# Designing an antibody Fv against a Fido domain-containing protein

The target is a Fido domain-containing protein from unclassified Methanoregula: MKNLTVEQVEAVHRRLIEEAHGDTRVVSEANLLQMVFRANMTENGVLRASLVFWSLCAFPAFREGNERIALAMAEQVLADNGYCITGDRSALLVLARRIREYSAEPEDIDQWMIDNTRIVFER

The starting Fv, with its heavy chain (HC) and light chain (LC) each numbered sequentially: VH: EVKLVESGGGLVQPGGSLTLSCATSGFTFNNKAMYWVRQTPEKRLEWVAYISLISGRTYYSDAVKGRFTISRDNAKNTLFLQMSRLKSEDTAVYYCARFYNFRLDYWGQGTSVTVSS VL: DVVMTQTPLSLPVSLGDQASISCRSSQSDLYSDASEFLHWYLQKPGQSPKLLIYKASERASGVPDRFSGSGSGTDFTLKISRVEAEDLGVYFCSQGLQYPSYTFGGGTKLEIK

Computed backbone of the complex, before any changes:
């Protein structure tokens, strides 16, 4: 299983935000480091993606684009571990808002990922 | 196939207690949040209780909060609803239902609870 | 809390008629993608509800194409192009956006006139 790095997350964020001409500033290096550390301790690829999404939404690390980077990194973690999303990505954006509003739990993200991913085998 | 089978309904007096069960099969039970939903004699559908996956968090509608307890036994693939201090307005058919992508995609056949003196 | 208002409450039809059932949510603007959480259930006589349409317009497995759902925002419609006897029963819309709170409409009884 591939490890995440802070540099990888920052690079993906920069790409997403520069294309939209937005602010790429990191406002919490500590939140990034803690998320990467916990993600790399999570051996299940689906649950790692869930933790990455939860953490980036609940503990913002960037001036802007925290929900966008949360989705992008969750998709990257899934793809790196042989999974793809089968459900509608817009549901994750609703969950991101509920996390921001303190009305979602980490288990809600776990449930969504379990229900909306499948393993993809090379043909 | 996904199957949900409720049991434990009956006639009780006001103030009484009753425990409902929902036996499940055909899916990975511990990966699914579950609901109890009831249908009143007026045919209205109302959510009653929710339990998240595994040994997850529980939530209740205002009508039953403090009186009902939802629980699950993941080893036995069984959902429970413990009802206490029952009132006439709790009279309904009680369904267990599986939560999936913000909808209730499978329902049991229901078990009838009648609260009357 | 969200209130789901269905109209009509009773819809008498002859077999082969078109039928149209409306569902309106009191929740607006807060969730521009509310169609993701708007679902329709059919409860046939003597049976439990069954999922019929999900995400406002997607037919559940085994649902004939004479059923169609549409709408967005707060206003949603279920249409049956040619009613058959097996379509009779009570139709409920629902909204799961505010889970664990889960809200149903009052139901529309489709029956033979």
């Amino acid at each position: 299983m591939k490890n995440l790095t802070v540099e990888q997350v920052e690079a993906v964020h920069r790409r997403l935000i520069e294309e939209a001409h937005g602010d790429t500033r990191v406002v919490s290096e500590a939140n990034l480091l803690q998320m990467v550390f916990r993600a790399n301790m999570t051996e299940n690829g689906v649950l790692r993606a869930s933790l990455v999404f939860w953490s980036l939404c609940a503990f913002p690390a960037f001036r802007e684009g925290n929900e966008r980077i949360a989705l992008a990194m969750a998709e990257q973690v899934l793809a790196d571990n042989g999974y793809c999303i089968t459900g509608d990505r817009s549901a994750l954006l609703v969950l991101a808002r509920r996390i921001r509003e303190y009305s979602a739990e980490p288990e809600d993200i776990d449930q969504w990922m379990i229900d909306n991913t499948r393993i993809v085998f090379e043909r | 196939e996904v199957k949900l089978v409720e049991s434990g309904g009956g006639l009780v007096q006001p103030g009484g207690s009753l425990t409902l069960s929902c036996a499940t099969s055909g899916f990975t039970f511990n990966n699914k949040a579950m609901y109890w939903v009831r249908q009143t004699p007026e045919k209205r559908l109302e959510w009653v209780a929710y339990i998240s996956l595994i040994s997850g968090r529980t939530y209740y509608s205002d009508a039953v909060k403090g009186r009902f307890t939802i629980s699950r036994d993941n080893a036995k693939n069984t959902l429970f609803l413990q009802m206490s201090r029952l009132k006439s307005e709790d009279t309904a058919v009680y369904y267990c239902a599986r939560f999936y992508n913000f909808r209730l995609d499978y329902w049991g056949q229901g078990t009838s609870v009648t609260v009357s003196s | 809390d969200v209130v789901m208002t269905q109209t009509p409450l009773s819809l008498p039809v002859s077999l082969g008629d078109q039928a149209s059932i409306s569902c309106r949510s009191s929740q607006s603007d807060l969730y521009s993608d509310a169609s993701e959480f708007l679902h329709w259930y059919l409860q046939k006589p003597g049976q439990s509800p069954k999922l019929l349409i999900y995400k406002a317009s997607e037919r559940a497995s085994g649902v004939p194409d004479r059923f169609s759902g549409s709408g967005s925002g707060t206003d949603f419609t279920l249409k049956i192009s040619r009613v058959e006897a097996e379509d009779l029963g009570v139709y409920f819309c629902s909204q799961g956006l505010q889970y664990p709170s889960y809200t149903f409409g009052g139901g529309t009884k489709l029956e033979i006139k």

All structures and binding effects described here are inferred by computation, not observed in experiments.

## Around target Q111, D115 and R97

HC F99, in CDR-H3, rests against target Q111. What happens when HC F99A reduces its ring to a methyl group? The variant comes out far behind the starting design in the prediction, with no reliable binding pose. Alanine cannot fill the space of a phenyl ring, so the ring probably supports the interface, either directly at Q111 or by holding the loop in shape.

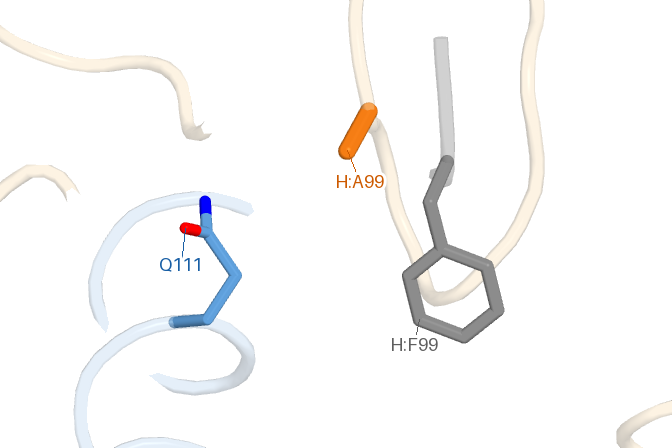
HC F99A beside target Q111, with the old side chain in gray, the new one in orange and the target in blue. In every panel, a dashed line is a polar contact in that particular model; only those that persist from model to model count as bonds in the text.

HC I54 only grazes target E107, LC Y31 lies against target R97, and LC Y99 touches target R98 and D108, with a backbone hydrogen bond to R98. How does HC I54Y + LC Y31W + LC Y99L fare? It is predicted to be very harmful, and the Fv has no dependable placement on the target. Larger rings may crowd the surface, or leucine may be a poor substitute for tyrosine, but the mutations cannot be judged separately.

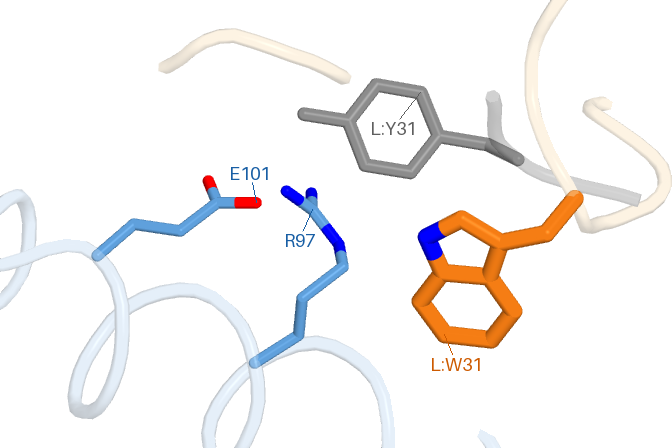
LC Y31W with target R97 and E101, the variant superimposed on the earlier design's pose.

HC K32 forms a salt bridge with target D115. What does reversing its charge with HC K32D do? In the prediction, this variant falls far behind and lacks a convincing pose. The likely reason is that an attraction becomes a repulsion between neighboring carboxylates.

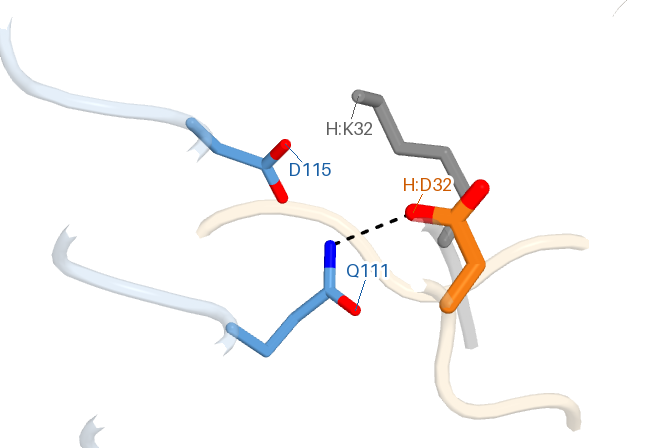
HC K32D with target Q111 and D115.

Besides that bridge from HC K32, there is a hydrogen bond from HC N101 to target N116, while LC Q98 has no lasting contact. What about HC K32H + HC N101T + LC Q98D? Again the prediction puts the variant far behind, and its placement is uncertain. Histidine is shorter than lysine and mostly uncharged at neutral pH, so losing the bridge would fit the HC K32D result, although the other mutations may contribute. The starting design remains the best design so far.

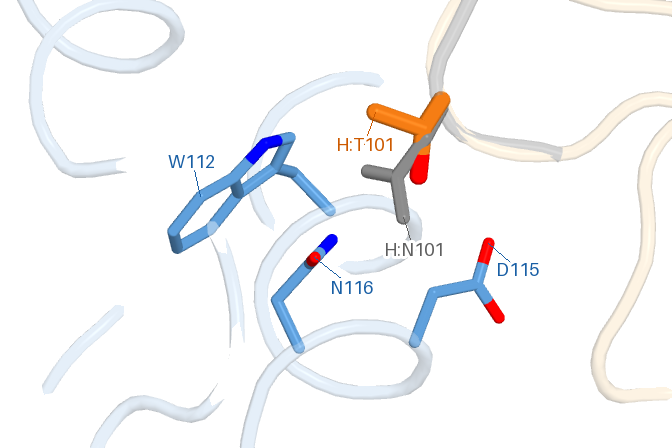
HC N101T with target W112, D115 and N116, the variant overlaid on the earlier design's pose.

## The acidic stretch from target E105 to D110, and the V94 patch

HC N31 sits against target I114, and HC I54 just brushes target E107. Where does HC N31D + HC I54R land? It comes out ahead in the prediction and becomes the best design so far. HC D31 keeps the contact with I114, while HC R54 makes a salt bridge to target D110. A long, positive side chain suits this acidic stretch, so arginine is the likelier source of the gain, though neither mutation is tested alone.

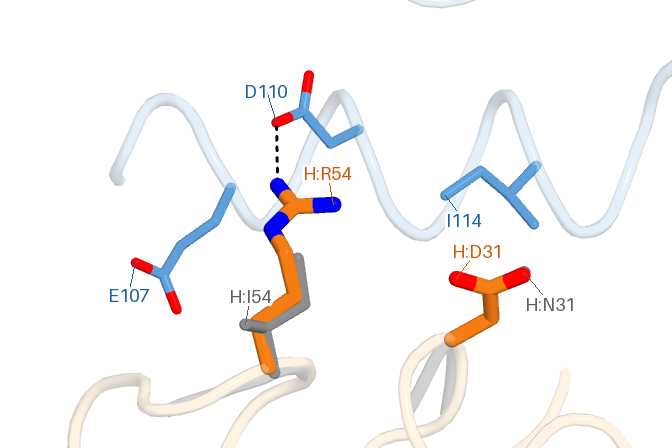
HC N31D + HC I54R with target E107, D110 and I114.

HC F99 meets target Q111, and LC F37 meets target V94. What follows from enlarging both rings with HC F99Y + LC F37W? The pair is predicted to be harmful. Both rings keep their partners, and HC D31 gains a backbone hydrogen bond to Q111. However, HC R57 loses a salt bridge to target E107, and LC Y31 leaves target R97. The extra bulk may shift how the Fv sits, but this variant cannot tell us which ring is responsible.

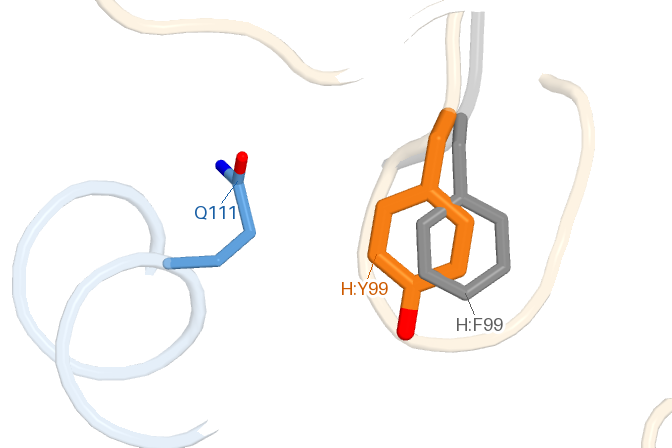
HC F99Y beside target Q111.

HC S52 hydrogen-bonds to target E107, HC Y100 leans on target D115, and LC L97 scarcely reaches target V94 and R98. What should we expect of HC S52K + HC Y100F + LC L97Y? The prediction places it ahead, and these mutations join HC N31D + HC I54R in the best design so far.

HC K52 bridges to target E105 and D108, and HC F100 stays against D115 without the hydroxyl. LC Y97 lies on V94 and has a backbone hydrogen bond to R98. Elsewhere, HC R54 settles against target D110, while HC R57 gives up its bridge to E107 and LC Y31 loses a contact with V94. Better charge pairing and fuller cover of V94 are both plausible causes, so the credit belongs to the set.

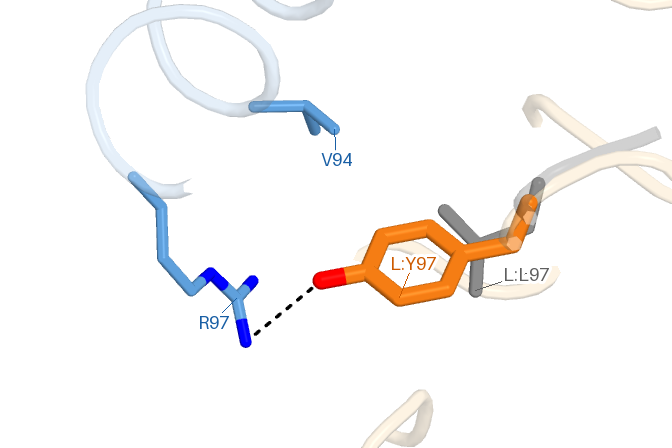
LC L97Y with target V94 and R97.

LC Q98 makes only glancing contact with target R98. Does a positive charge here, through LC Q98K, matter? The mutation is predicted to be harmless but no help, and it is not kept. The lysine has no steady target partner, which suggests that charge counts for little at this peripheral position.

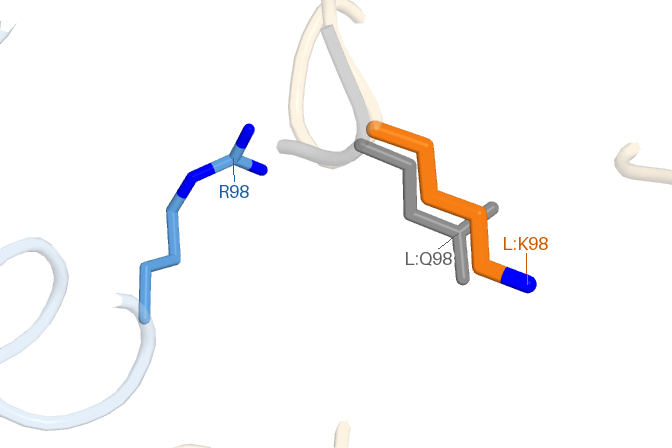
LC Q98K near target R98.

## Target Q111 to N116

HC F100 lies against target D115, and HC N101 now hydrogen-bonds to target W112 as well as N116. How does the loop take HC F100W + HC N101T? This variant comes out behind in the prediction. Tryptophan still touches D115 and threonine still bonds to N116, but the bond to W112 is gone, as is the contact between HC R57 and target E105. Threonine's shorter reach may be the cost, though the larger ring could also be involved.

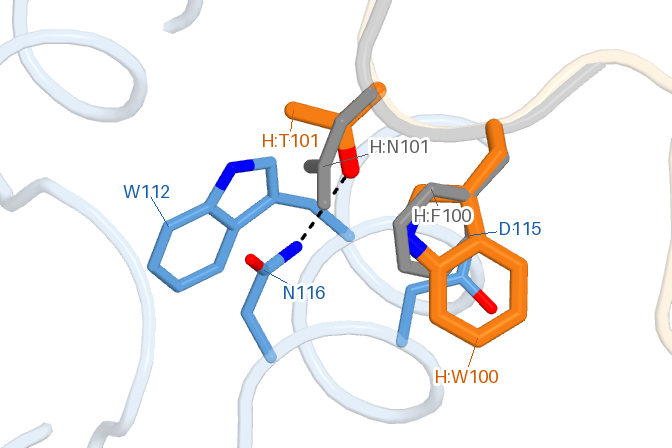
HC F100W + HC N101T with target W112, D115 and N116.

HC A33 bonds to target Q111 through its backbone. What does a longer, polar side chain bring in HC A33Q? It is predicted to be very harmful. The backbone bond survives, and HC D31 adds another to Q111, but HC F99 loses its contact with that residue. Glutamine probably intrudes on the space the ring needs. This echoes HC F99A, and shows that an extra hydrogen bond need not make a better design.

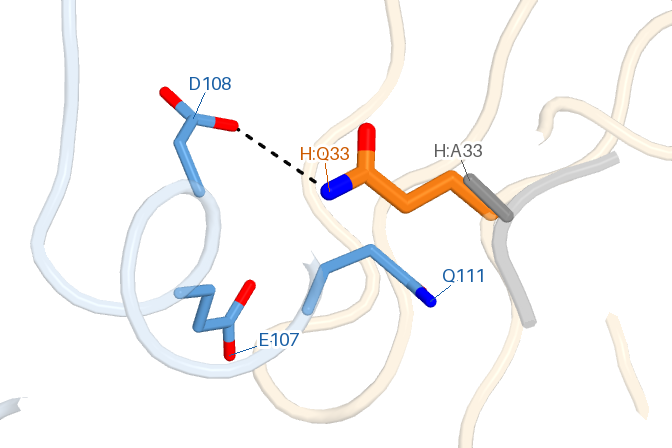
HC A33Q with target E107, D108 and Q111.

## Target D88 to R98

LC E36 sits close to the like charge of target D88, next to LC F37 on target V94. What comes of LC E36D + LC F37W? The variant is about level with the best design so far in the prediction, and is not adopted. LC D36 gains a hydrogen bond to target S90 and LC W37 extends to target A91, but a negative charge remains beside D88. Since tryptophan is tolerated here, suspicion for the earlier loss with HC F99Y + LC F37W shifts toward the tyrosine, although the surrounding design differs.

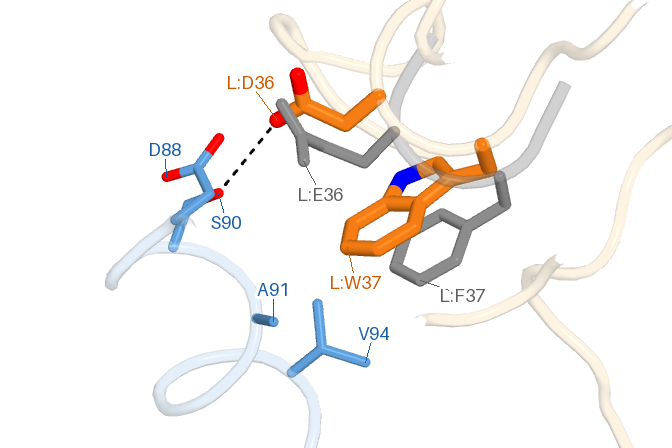
LC E36D + LC F37W with target D88, S90, A91 and V94.

HC N101 bonds to target W112 and N116, and HC F102 rests on target L95. LC Y99 lies against target R98 and D108, bonding to D108 and, through a backbone hydrogen bond, to R98. What is the effect of HC N101L + HC F102Y + LC Y99D? The prediction leaves it far behind.

Leucine touches target D115 and N116 but cannot replace the amide's hydrogen bonds. HC Y102 only skims target A91, L95, R98 and W112. LC D99 gains a salt bridge to R98 but puts a negative charge beside D108. Any of these changes could hurt, and new contacts from HC D31 to target Q111 and from LC Y31 to target V94 do not make up the difference.

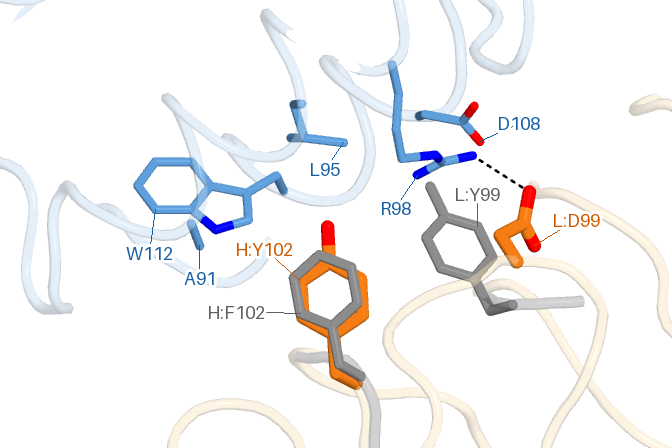
LC Y99D + HC F102Y with target A91, L95, R98, D108 and W112.

## CDR-H2 and CDR-L1

HC L53 nestles against target E107 and Q111, and HC F99 also touches Q111. What if one shrinks and the other grows, in HC L53G + HC F99Y? The combination is predicted to be harmful. Glycine hardly reaches either partner, and tyrosine leaves Q111 for a faint contact with target D115.

The rest of the interface rearranges. HC K52 and R54 pick up contacts with E107, and HC D31 bonds to Q111. Meanwhile HC R57 parts from target E105, LC Y97 from target V94, and LC E36 from target D88. Looser packing around Q111 is a reasonable explanation, and both variants containing HC F99Y trail, though neither isolates it.

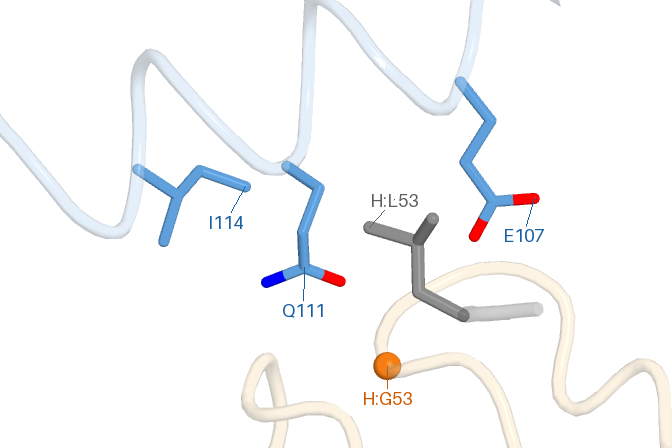
HC L53G with target E107, Q111 and I114.

HC T58 has no persistent contact with the target. Does trimming it with HC T58A change anything? The mutation is predicted to be neutral and is left out. Alanine also stays clear of the target. Neighboring HC R57 loses its packing against target E105, apparently at little cost.

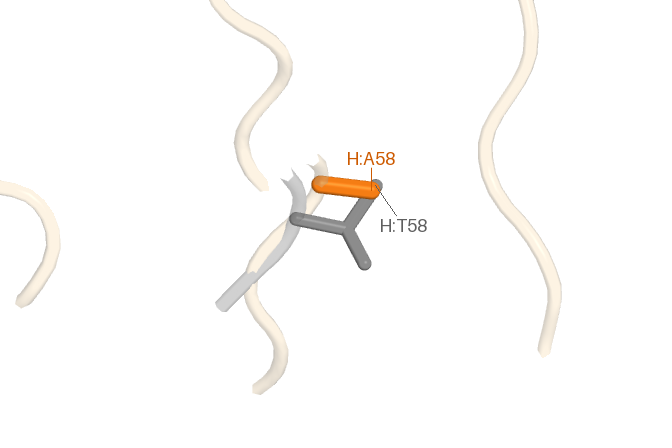
HC T58A, with no target residue near enough to be drawn.

LC E36 still faces the carboxylate of target D88. How does LC E36L compare? It comes out ahead in the prediction and is kept. Leucine fits against target D88 and S90, while HC R57 again loses its packing on target E105. Removing the repulsion while keeping a side chain that fills the space probably explains the gain. That agrees with the level result for the LC E36D variant, which retains the charge.

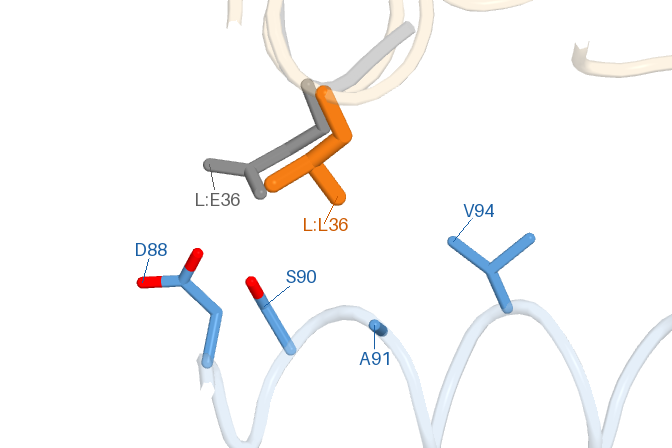
LC E36L with target D88, S90, A91 and V94.

## What the predictions favor at this interface

The best design overall carries HC N31D + HC S52K + HC I54R + HC Y100F + LC E36L + LC L97Y: VH: EVKLVESGGGLVQPGGSLTLSCATSGFTFNDKAMYWVRQTPEKRLEWVAYIKLRSGRTYYSDAVKGRFTISRDNAKNTLFLQMSRLKSEDTAVYYCARFFNFRLDYWGQGTSVTVSS VL: DVVMTQTPLSLPVSLGDQASISCRSSQSDLYSDASLFLHWYLQKPGQSPKLLIYKASERASGVPDRFSGSGSGTDFTLKISRVEAEDLGVYFCSQGYQYPSYTFGGGTKLEIK

It comes out far ahead of the starting design in the prediction, and its interface is modelled with confidence.

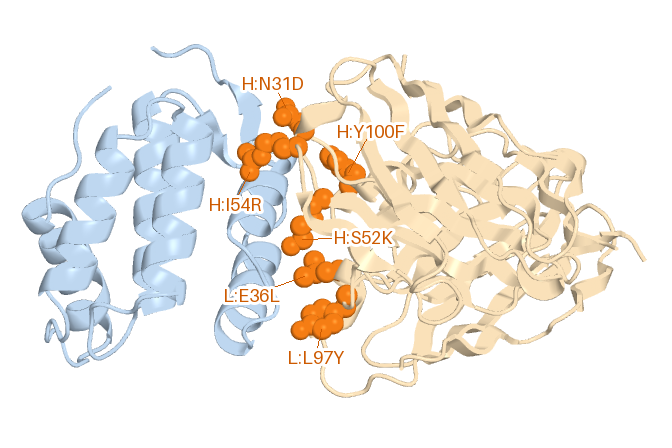
The whole final complex, with the target in pale blue, the binder in pale orange and the side chains that differ from the start as orange spheres.

The predictions favor positive side chains facing this largely acidic surface. In the final model, HC K32 pairs with target D115, HC K52 with E105 and D108, HC R54 with D110, HC R57 with E105, and LC K55 with D88. Beside target D88, they prefer an uncharged leucine at LC 36 to an acid.

Around target Q111, they favor phenylalanine at HC 99 and a small alanine at HC 33, each supported by a single mutation. Evidence from combined mutations also supports keeping leucine at HC 53, asparagine at HC 101 for target N116, and phenylalanine at HC 102 for target L95. Aromatic rings cover the rest: HC F100 on target D115, LC F37 and Y97 on target V94, and LC Y99 on target R98 and D108.

The predictions argue against an acid at HC 32, against emptying or crowding the space beside target Q111, and against gaining a salt bridge at the price of a nearby like charge. The mutations tried at HC 58 and LC 98, which have little or no target contact, make no appreciable difference to predicted binding.